Mutating a minibinder against a Cellulomonas carbonis histidine kinase

The target is a histidine kinase from Cellulomonas carbonis, possibly a single domain of it.

Target sequence: MEAEAPFVCDGVPARGAELLTGIEDPEVEQTGERESEFWTFRCAVLDGDGDTVLSVLWQTIEGHGWGAPQEYRDELSETQNAVAIEADAPGGGYVTGPARRPNGRWVCDDSRMVHVELFETVEGRDGFEDVARFVESLVPWTCGGEEFPEAEES

Starting minibinder: GKFKLVEKKIEEGERVYKYKKDDISVEIKAIRKDKFYLTYLRIKDESEGYELDLAYKLPKELIKDNNYILSVVIDEMKKFFGDEVKDYLDKIQ

Structure prediction before any mutation:
């Protein structure tokens, strides 16, 4: 899954969003902030009725909340239907949930996490695989040293 | 039905509340900081294999040990997380 410009929201590649949702040039809603040690930043991709069909949420997990990063990953691995996301990157993650509503999470070693939720799968596509590849494409600016990309003027 | 409080643990600087209704469980963990509670909301729906974990900073005056803490936390989380979470959180209230 390509993780290159253009972006529909900061950090969210347009091509990936269109592939997962089946919606070309979708409307989005972007909220939150990333300018402190505590990230809470959200992008919602909307359908023609204004309902969210894809959600991307970046959060900081402190070690006392849901545990240290490894403890949180261990809990995810025990969640129903959990499938490890195969990526050669720091941290780890899983796709979980029912096949029709896959949820992908990648938890960094330093308490950052991205949570992708796909609310409706595209007919004929493997939603778990799609979400896994999409989450993997976000890791460079979630956990890595790459600068968080900004969306184009819309 | 209503969510029933099934566990409550209050320690220095940390409060934990667990609720259950049918196959849905809700956990609130509030960790005291100097000017706010770092507040975690975990929702699990075992019938659908669904789990939602949200964290946000809430003013200390909103986090009180009383019968309203669940609804207060949910209302504040809804202000930030928008419609994709709102409909699900409405089922909790």

Nothing here has been tested at the bench: all structures and effects on binding are computed predictions.

Round 1. What does proline in place of the binder's Glu46 do?

Prediction: Modelled binding is about level with the reference, the best design so far, which remains the starting sequence. Glu46 sits in a loop and only grazes target Gln80, and proline makes no lasting contact. With so little at stake, this position probably contributes little.

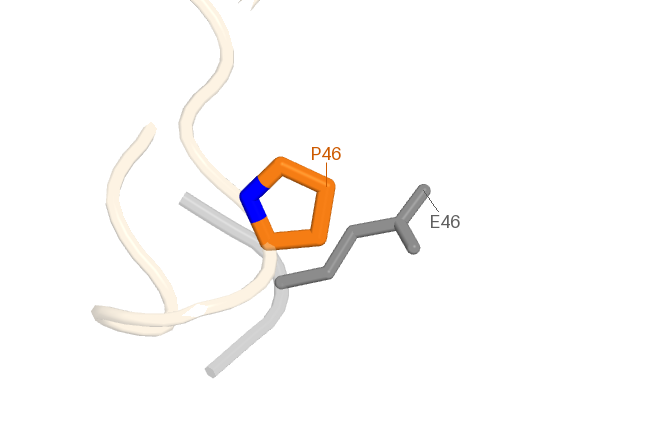
Proline in place of Glu46, with no target residue near enough to draw; close-ups show old side chains in gray, new ones in orange and target residues in blue. Only one of the repeated predictions is pictured each time, with dashes for its possible hydrogen bonds; the description keeps to bonds found in a majority of the models.

Round 2. How does the binder fare with valine in place of Glu48?

Prediction: The modelled interaction hardly changes, and the mutation is dropped. The loop glutamate brushes target Pro98 and Arg100, while valine brushes target Gln80. Neither engages closely, which may be why the charge seems dispensable.

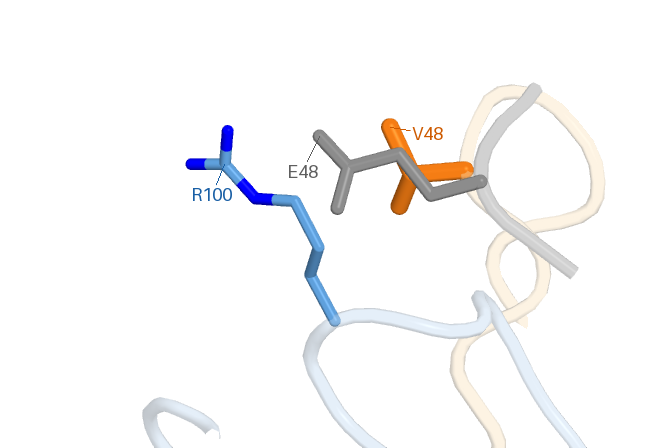
Valine in place of Glu48, with target Arg100.

Round 3. What follows from glutamate in place of both Lys57 and Asp83 in the binder?

Prediction: The predicted effect is neutral, so the reference stands. On its strand, Glu57 rests against target Phe38 as lysine did, suggesting that the side chain's carbon stem matters more than its charge. At loop position 83, only a faint contact with target Arg42 is lost.

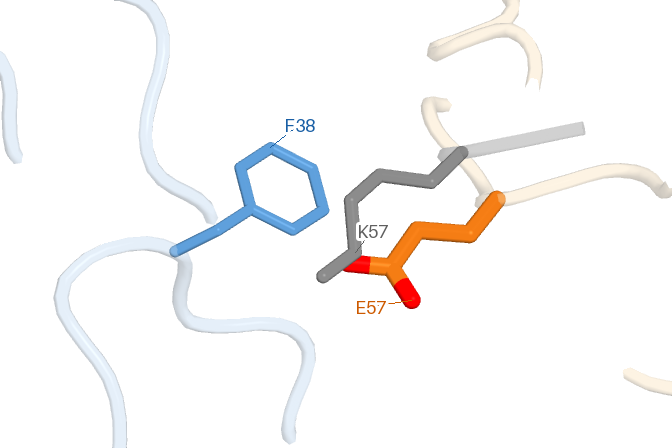
Glutamate in place of Lys57, with target Phe38.

Round 4. What if the binder has glutamate in place of Lys57 and threonine in place of Phe80?

Prediction: The pair underperforms in silico and is discarded. Phe80, on the binder's helix, lies against target Gly32 and Thr40, whereas the smaller threonine just reaches target Thr31. Glu57 also loosens its contact with target Phe38. Since Glu57 was tolerated in round 3, losing the aromatic ring is the likelier cause, though Thr80 is never tried alone.

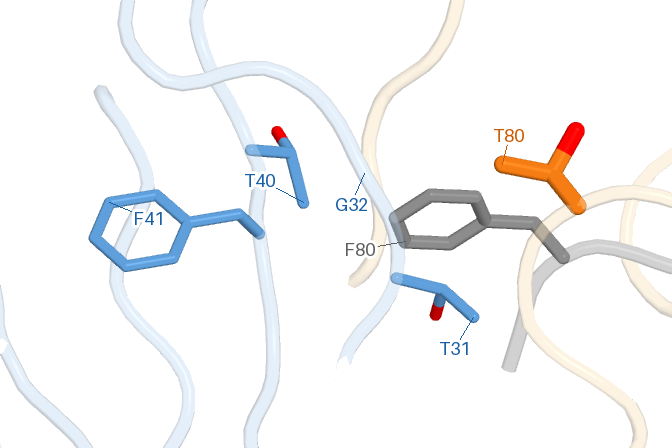
Threonine in place of Phe80, with target Thr31, Gly32, Thr40 and Phe41.

Round 5. What happens with aspartate in place of the binder's Tyr56?

Prediction: Predicted binding is far weaker, and the reference is kept. Tyr56 only skims target Thr40, yet the variant cannot be placed reliably on the target. So light a contact does not explain this. The tyrosine may support the binder's own structure, holding its interface strand in a way that a short, charged residue cannot.

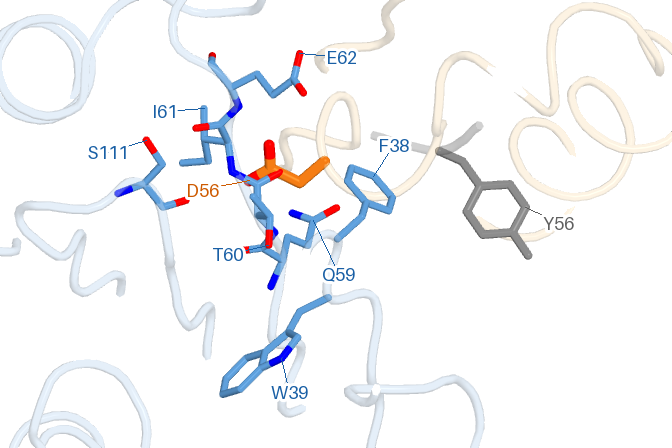
Aspartate in place of Tyr56, laid onto the earlier design's pose, with target Phe38, Trp39, Gln59, Thr60, Ile61, Glu62 and Ser111.

Round 6. How do aspartate in place of Glu48 and tyrosine in place of Leu52 affect the binder?

Prediction: This variant outperforms in silico and becomes the reference, carrying both mutations forward. Asp48 stays peripheral, near target Gln80 and Pro98. On the strand, Leu52 scarcely reached target Arg105 and His115, but tyrosine settles against target Leu57 and His115. Binder Glu51 also trades its backbone hydrogen bond to target Arg105 for a salt bridge. A larger ring filling spare room is a plausible explanation, but neither mutation is isolated.

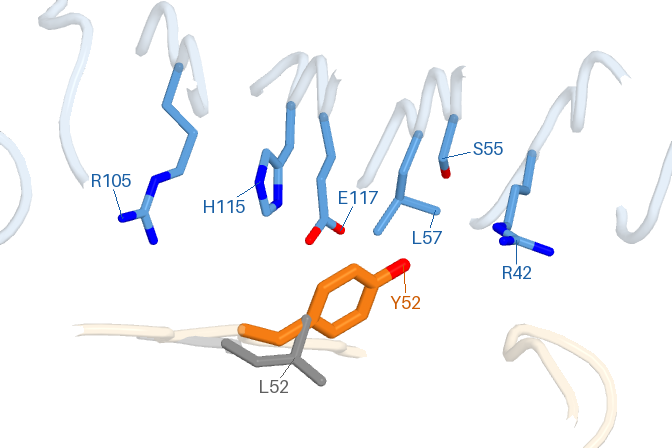
Tyrosine in place of Leu52, with target Arg42, Ser55, Leu57, Arg105, His115 and Glu117.

Round 7. What comes of glutamate in place of the binder's Phe81?

Prediction: The mutation is predicted to impair binding and is left behind. In this reference, the helix residue Phe81 makes only glancing contact with target Arg42, and glutamate does the same, forming no salt bridge. The contacts leave the loss unexplained. Phe81 did lie against target Leu57 in the starting design, so a charge may be ill suited to these hydrophobic surroundings.

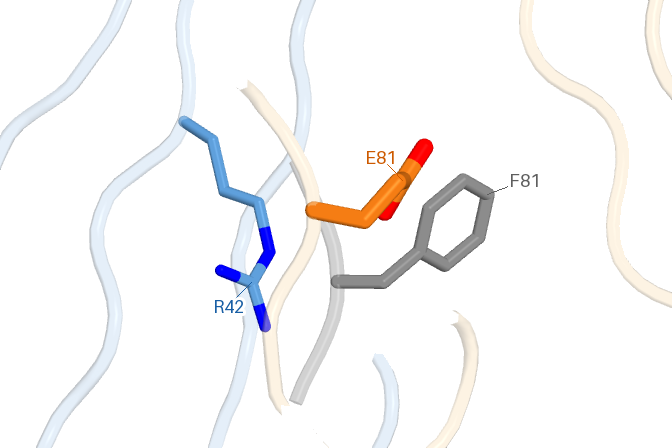
Glutamate in place of Phe81, with target Arg42.

Round 8. What is the effect of lysine in place of the binder's Leu38?

Prediction: The modelled interaction gets weaker, so leucine stays. Both side chains reach from the strand to target Phe38, and lysine even adds a salt bridge to target Glu62. Branched, nonpolar leucine may cover the ring better, and an exposed salt bridge often gains little because water competes for both charges.

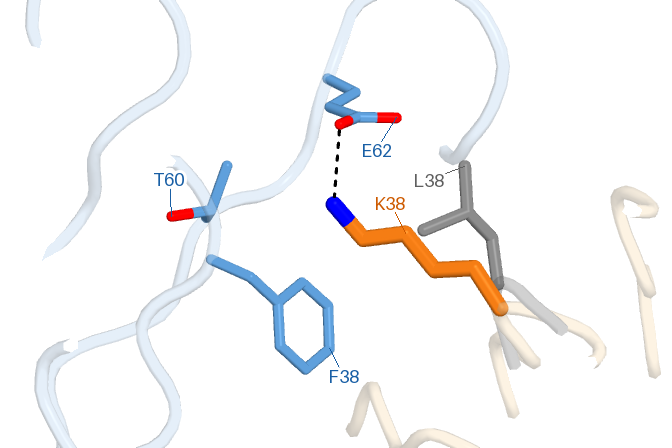
Lysine in place of Leu38, with target Phe38, Thr60 and Glu62.

Round 9. What does lysine in place of the binder's Gly82 bring?

Prediction: Predicted binding is stronger, and Lys82 joins the reference. The loop glycine made only a passing contact with target Arg42. Lysine stretches to target Glu29, lying along it and forming a salt bridge. Elsewhere, binder Lys44 pairs with target Glu75. Unlike round 8, this mutation adds a charge pair without giving up a hydrophobic side chain, which may explain the difference.

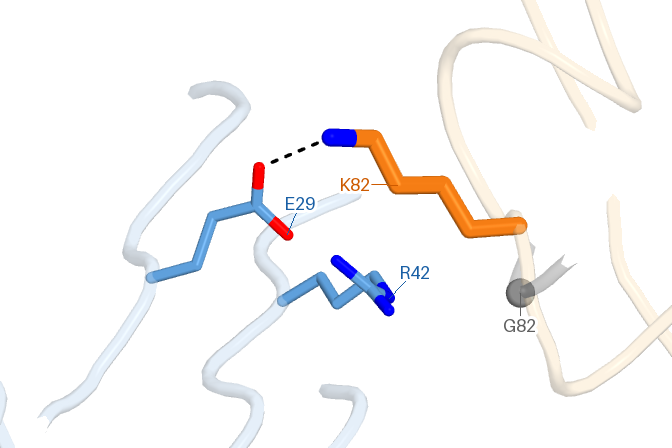
Lysine in place of Gly82, with target Glu29 and Arg42.

Round 10. And lysine in place of the binder's Glu84?

Prediction: The predicted effect is strongly negative, and the reference holds. From the same loop, Glu84 forms a salt bridge with target Arg42, hydrogen-bonds to target Ser55 and nestles against target Phe119. Lysine loses all of this and ends up near the like charge of target Arg101. Reversing the charge probably turns an anchor into a source of repulsion.

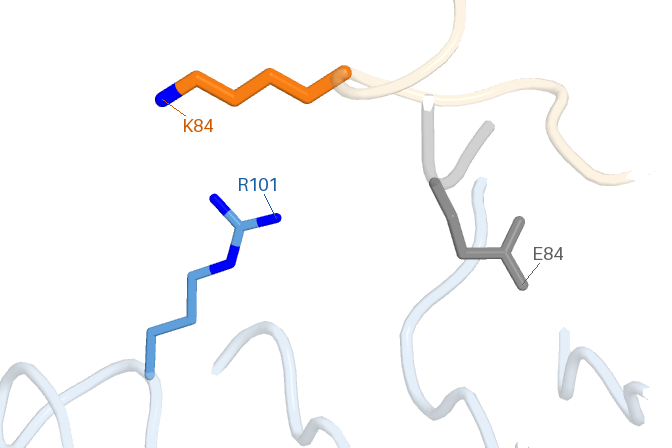
Lysine in place of Glu84, with the old binder laid onto the new pose and target Arg101 drawn.

Round 11. How does the binder respond to valine in place of Asp48 and glycine in place of Glu51?

Prediction: Binding is predicted to weaken, and neither mutation is kept. Valine gives up aspartate's contact with target Pro98 and backbone hydrogen bond to target Asn81. On the strand, glycine gains a backbone hydrogen bond to target Arg105 but loses the salt bridge to it and the hydrogen bond to target Thr79. Binder Tyr50 also lets go of target Pro98 and Glu117. Valine was harmless in round 2, which casts suspicion on the flexible glycine, although the reference has since changed.

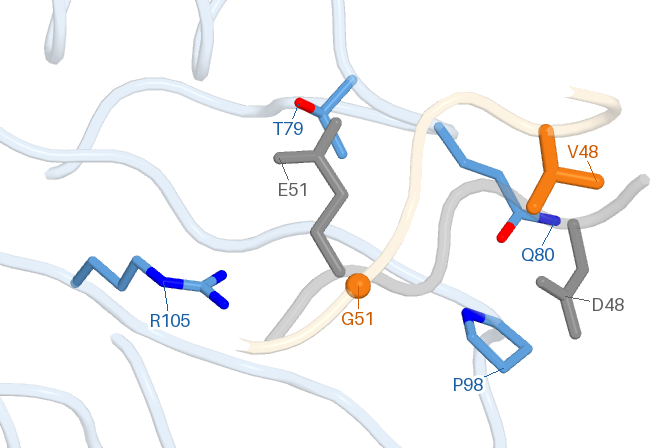
Glycine in place of Glu51 and valine in place of Asp48, with target Thr79, Gln80, Pro98 and Arg105.

Round 12. What about leucine in place of the binder's Glu51?

Prediction: Leucine is predicted to improve binding and enters the reference. Glutamate's salt bridge to target Arg105 and hydrogen bond to target Thr79 disappear. Instead, leucine lies along that arginine while its backbone hydrogen-bonds to it. Glycine also made this backbone bond, so the advantage probably comes from pairing it with a side chain that covers the arginine's carbon stem.

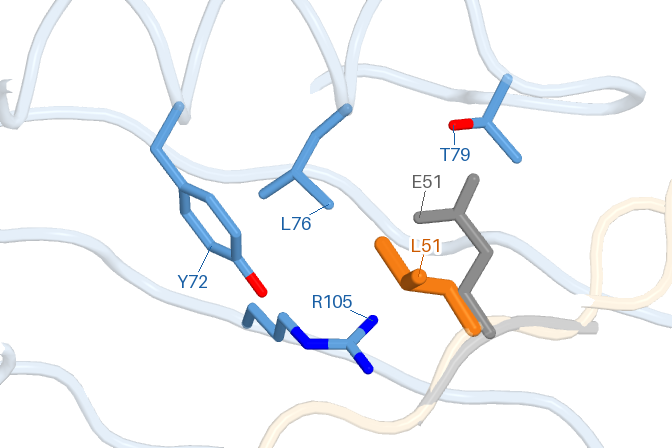
Leucine in place of Glu51, with target Tyr72, Leu76, Thr79 and Arg105.

Round 13. What results from proline in place of the binder's Asp83?

Prediction: The variant underperforms in silico, so aspartate remains. Despite the like charge of target Asp51 nearby, Asp83 now hydrogen-bonds to the backbone and side chain of target Thr52. Proline touches target Thr52 and Phe119 but loses those bonds, and binder Lys82 parts from target Glu29. Since glutamate was tolerated here in round 3, proline's rigidity and lack of a polar side chain may be the trouble.

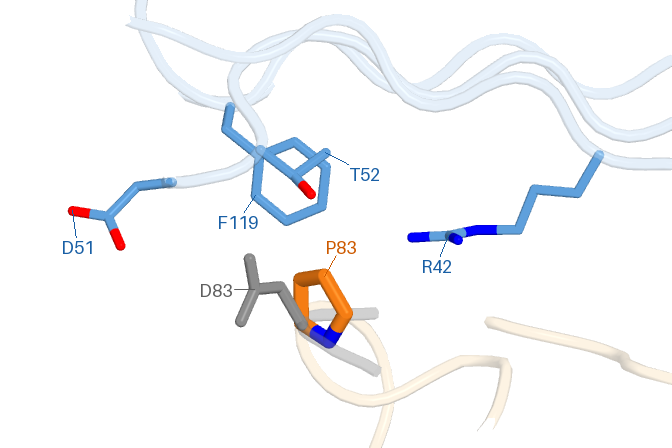
Proline in place of Asp83, with target Arg42, Asp51, Thr52 and Phe119.

Round 14. What does the binder make of lysine in place of Ser47?

Prediction: Predicted binding is essentially unchanged, and serine is retained. This loop position hydrogen-bonds to target Gln80 through its backbone, which either residue can do, so the side chain seems to matter little.

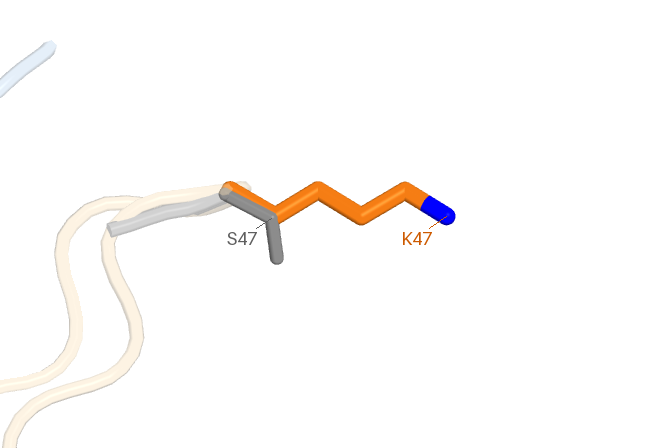
Lysine in place of Ser47, with no target residue near enough to draw.

Round 15. What happens with glutamine in place of Leu51 and lysine in place of Ala55 on the binder?

Prediction: The pair performs much like the reference in silico and is not adopted. Glutamine keeps leucine's backbone bond and side-chain contact with target Arg105. Further along the strand, lysine preserves alanine's backbone bonds to target Thr40 and Gln59 and its contact with target Trp66, while adding contact with target Phe38 and hydrogen bonds to target Thr60. These extras bring no net predicted gain, though the mutations could be offsetting each other.

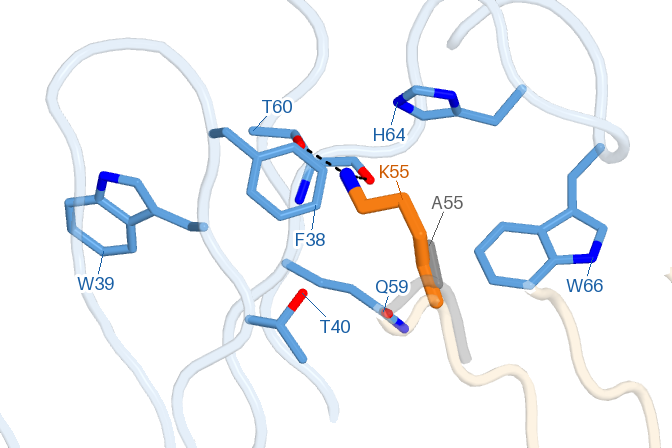
Lysine in place of Ala55, with target Phe38, Trp39, Thr40, Gln59, Thr60, His64 and Trp66.

Round 16. What is the outcome of glutamine in place of the binder's Glu84?

Prediction: The modelled interaction gets much weaker, and glutamate stays. Glutamine still touches target Phe119 and hydrogen-bonds to target Arg42 and Glu117, but the salt bridge and the bond to target Ser55 are gone. Binder Lys82 and Asp83 also lose close contacts. Glutamine nearly matches glutamate in shape, so this result and round 10 both point to the negative charge itself.

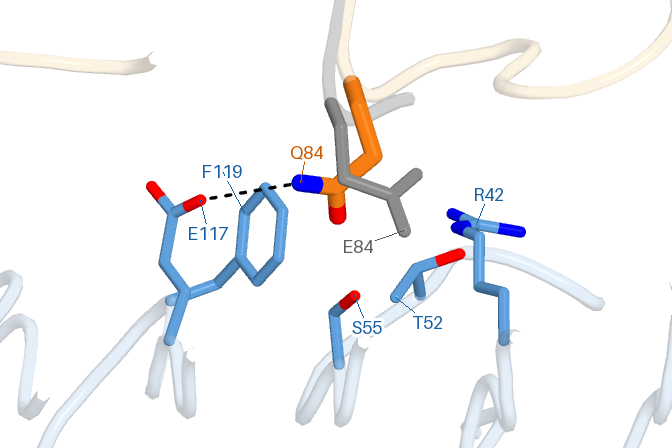
Glutamine in place of Glu84, with target Arg42, Thr52, Ser55, Glu117 and Phe119.

The best design overall is the reference from round 12, carrying Asp48, Leu51, Tyr52 and Lys82. It far outperforms the starting design in silico, and its interface is modelled with confidence.

Best design: GKFKLVEKKIEEGERVYKYKKDDISVEIKAIRKDKFYLTYLRIKDESDGYLYDLAYKLPKELIKDNNYILSVVIDEMKKFFKDEVKDYLDKIQ

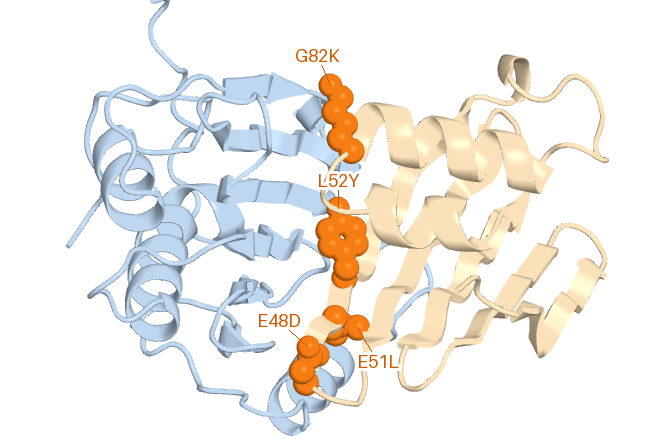
The whole final complex, with the target in pale blue, the binder in pale orange and side chains that differ from the start as orange spheres.

For this target, the predictions favor a binder strand held by backbone hydrogen bonds from positions 51, 53 and 55 to target Arg105, Gln59 and Thr40. Along it, they favor a side chain such as leucine at 51 to cover target Arg105, and they retain Tyr52 against target His115 and Tyr50 against target Pro98, Arg101 and Glu117. Nearby, binder Leu38 offers a nonpolar surface to target Phe38, and binder Tyr40 lies on target Trp66.

In the loop after the binder's helix, the predictions favor lysine at 82 for target Glu29, a hydrogen-bonding residue at 83 for target Thr52 and, above all, negatively charged glutamate at 84 for target Arg42. Binder positions 46, 47 and 57 appear more forgiving.

The predictions argue against neutralizing or reversing the charge of binder Glu84, putting proline at 83, or replacing Leu38, Tyr56 or Phe81 with charged residues, even where their target contacts look light. Less certainly, they also disfavor glycine at 51 and the loss of the aromatic ring at 80.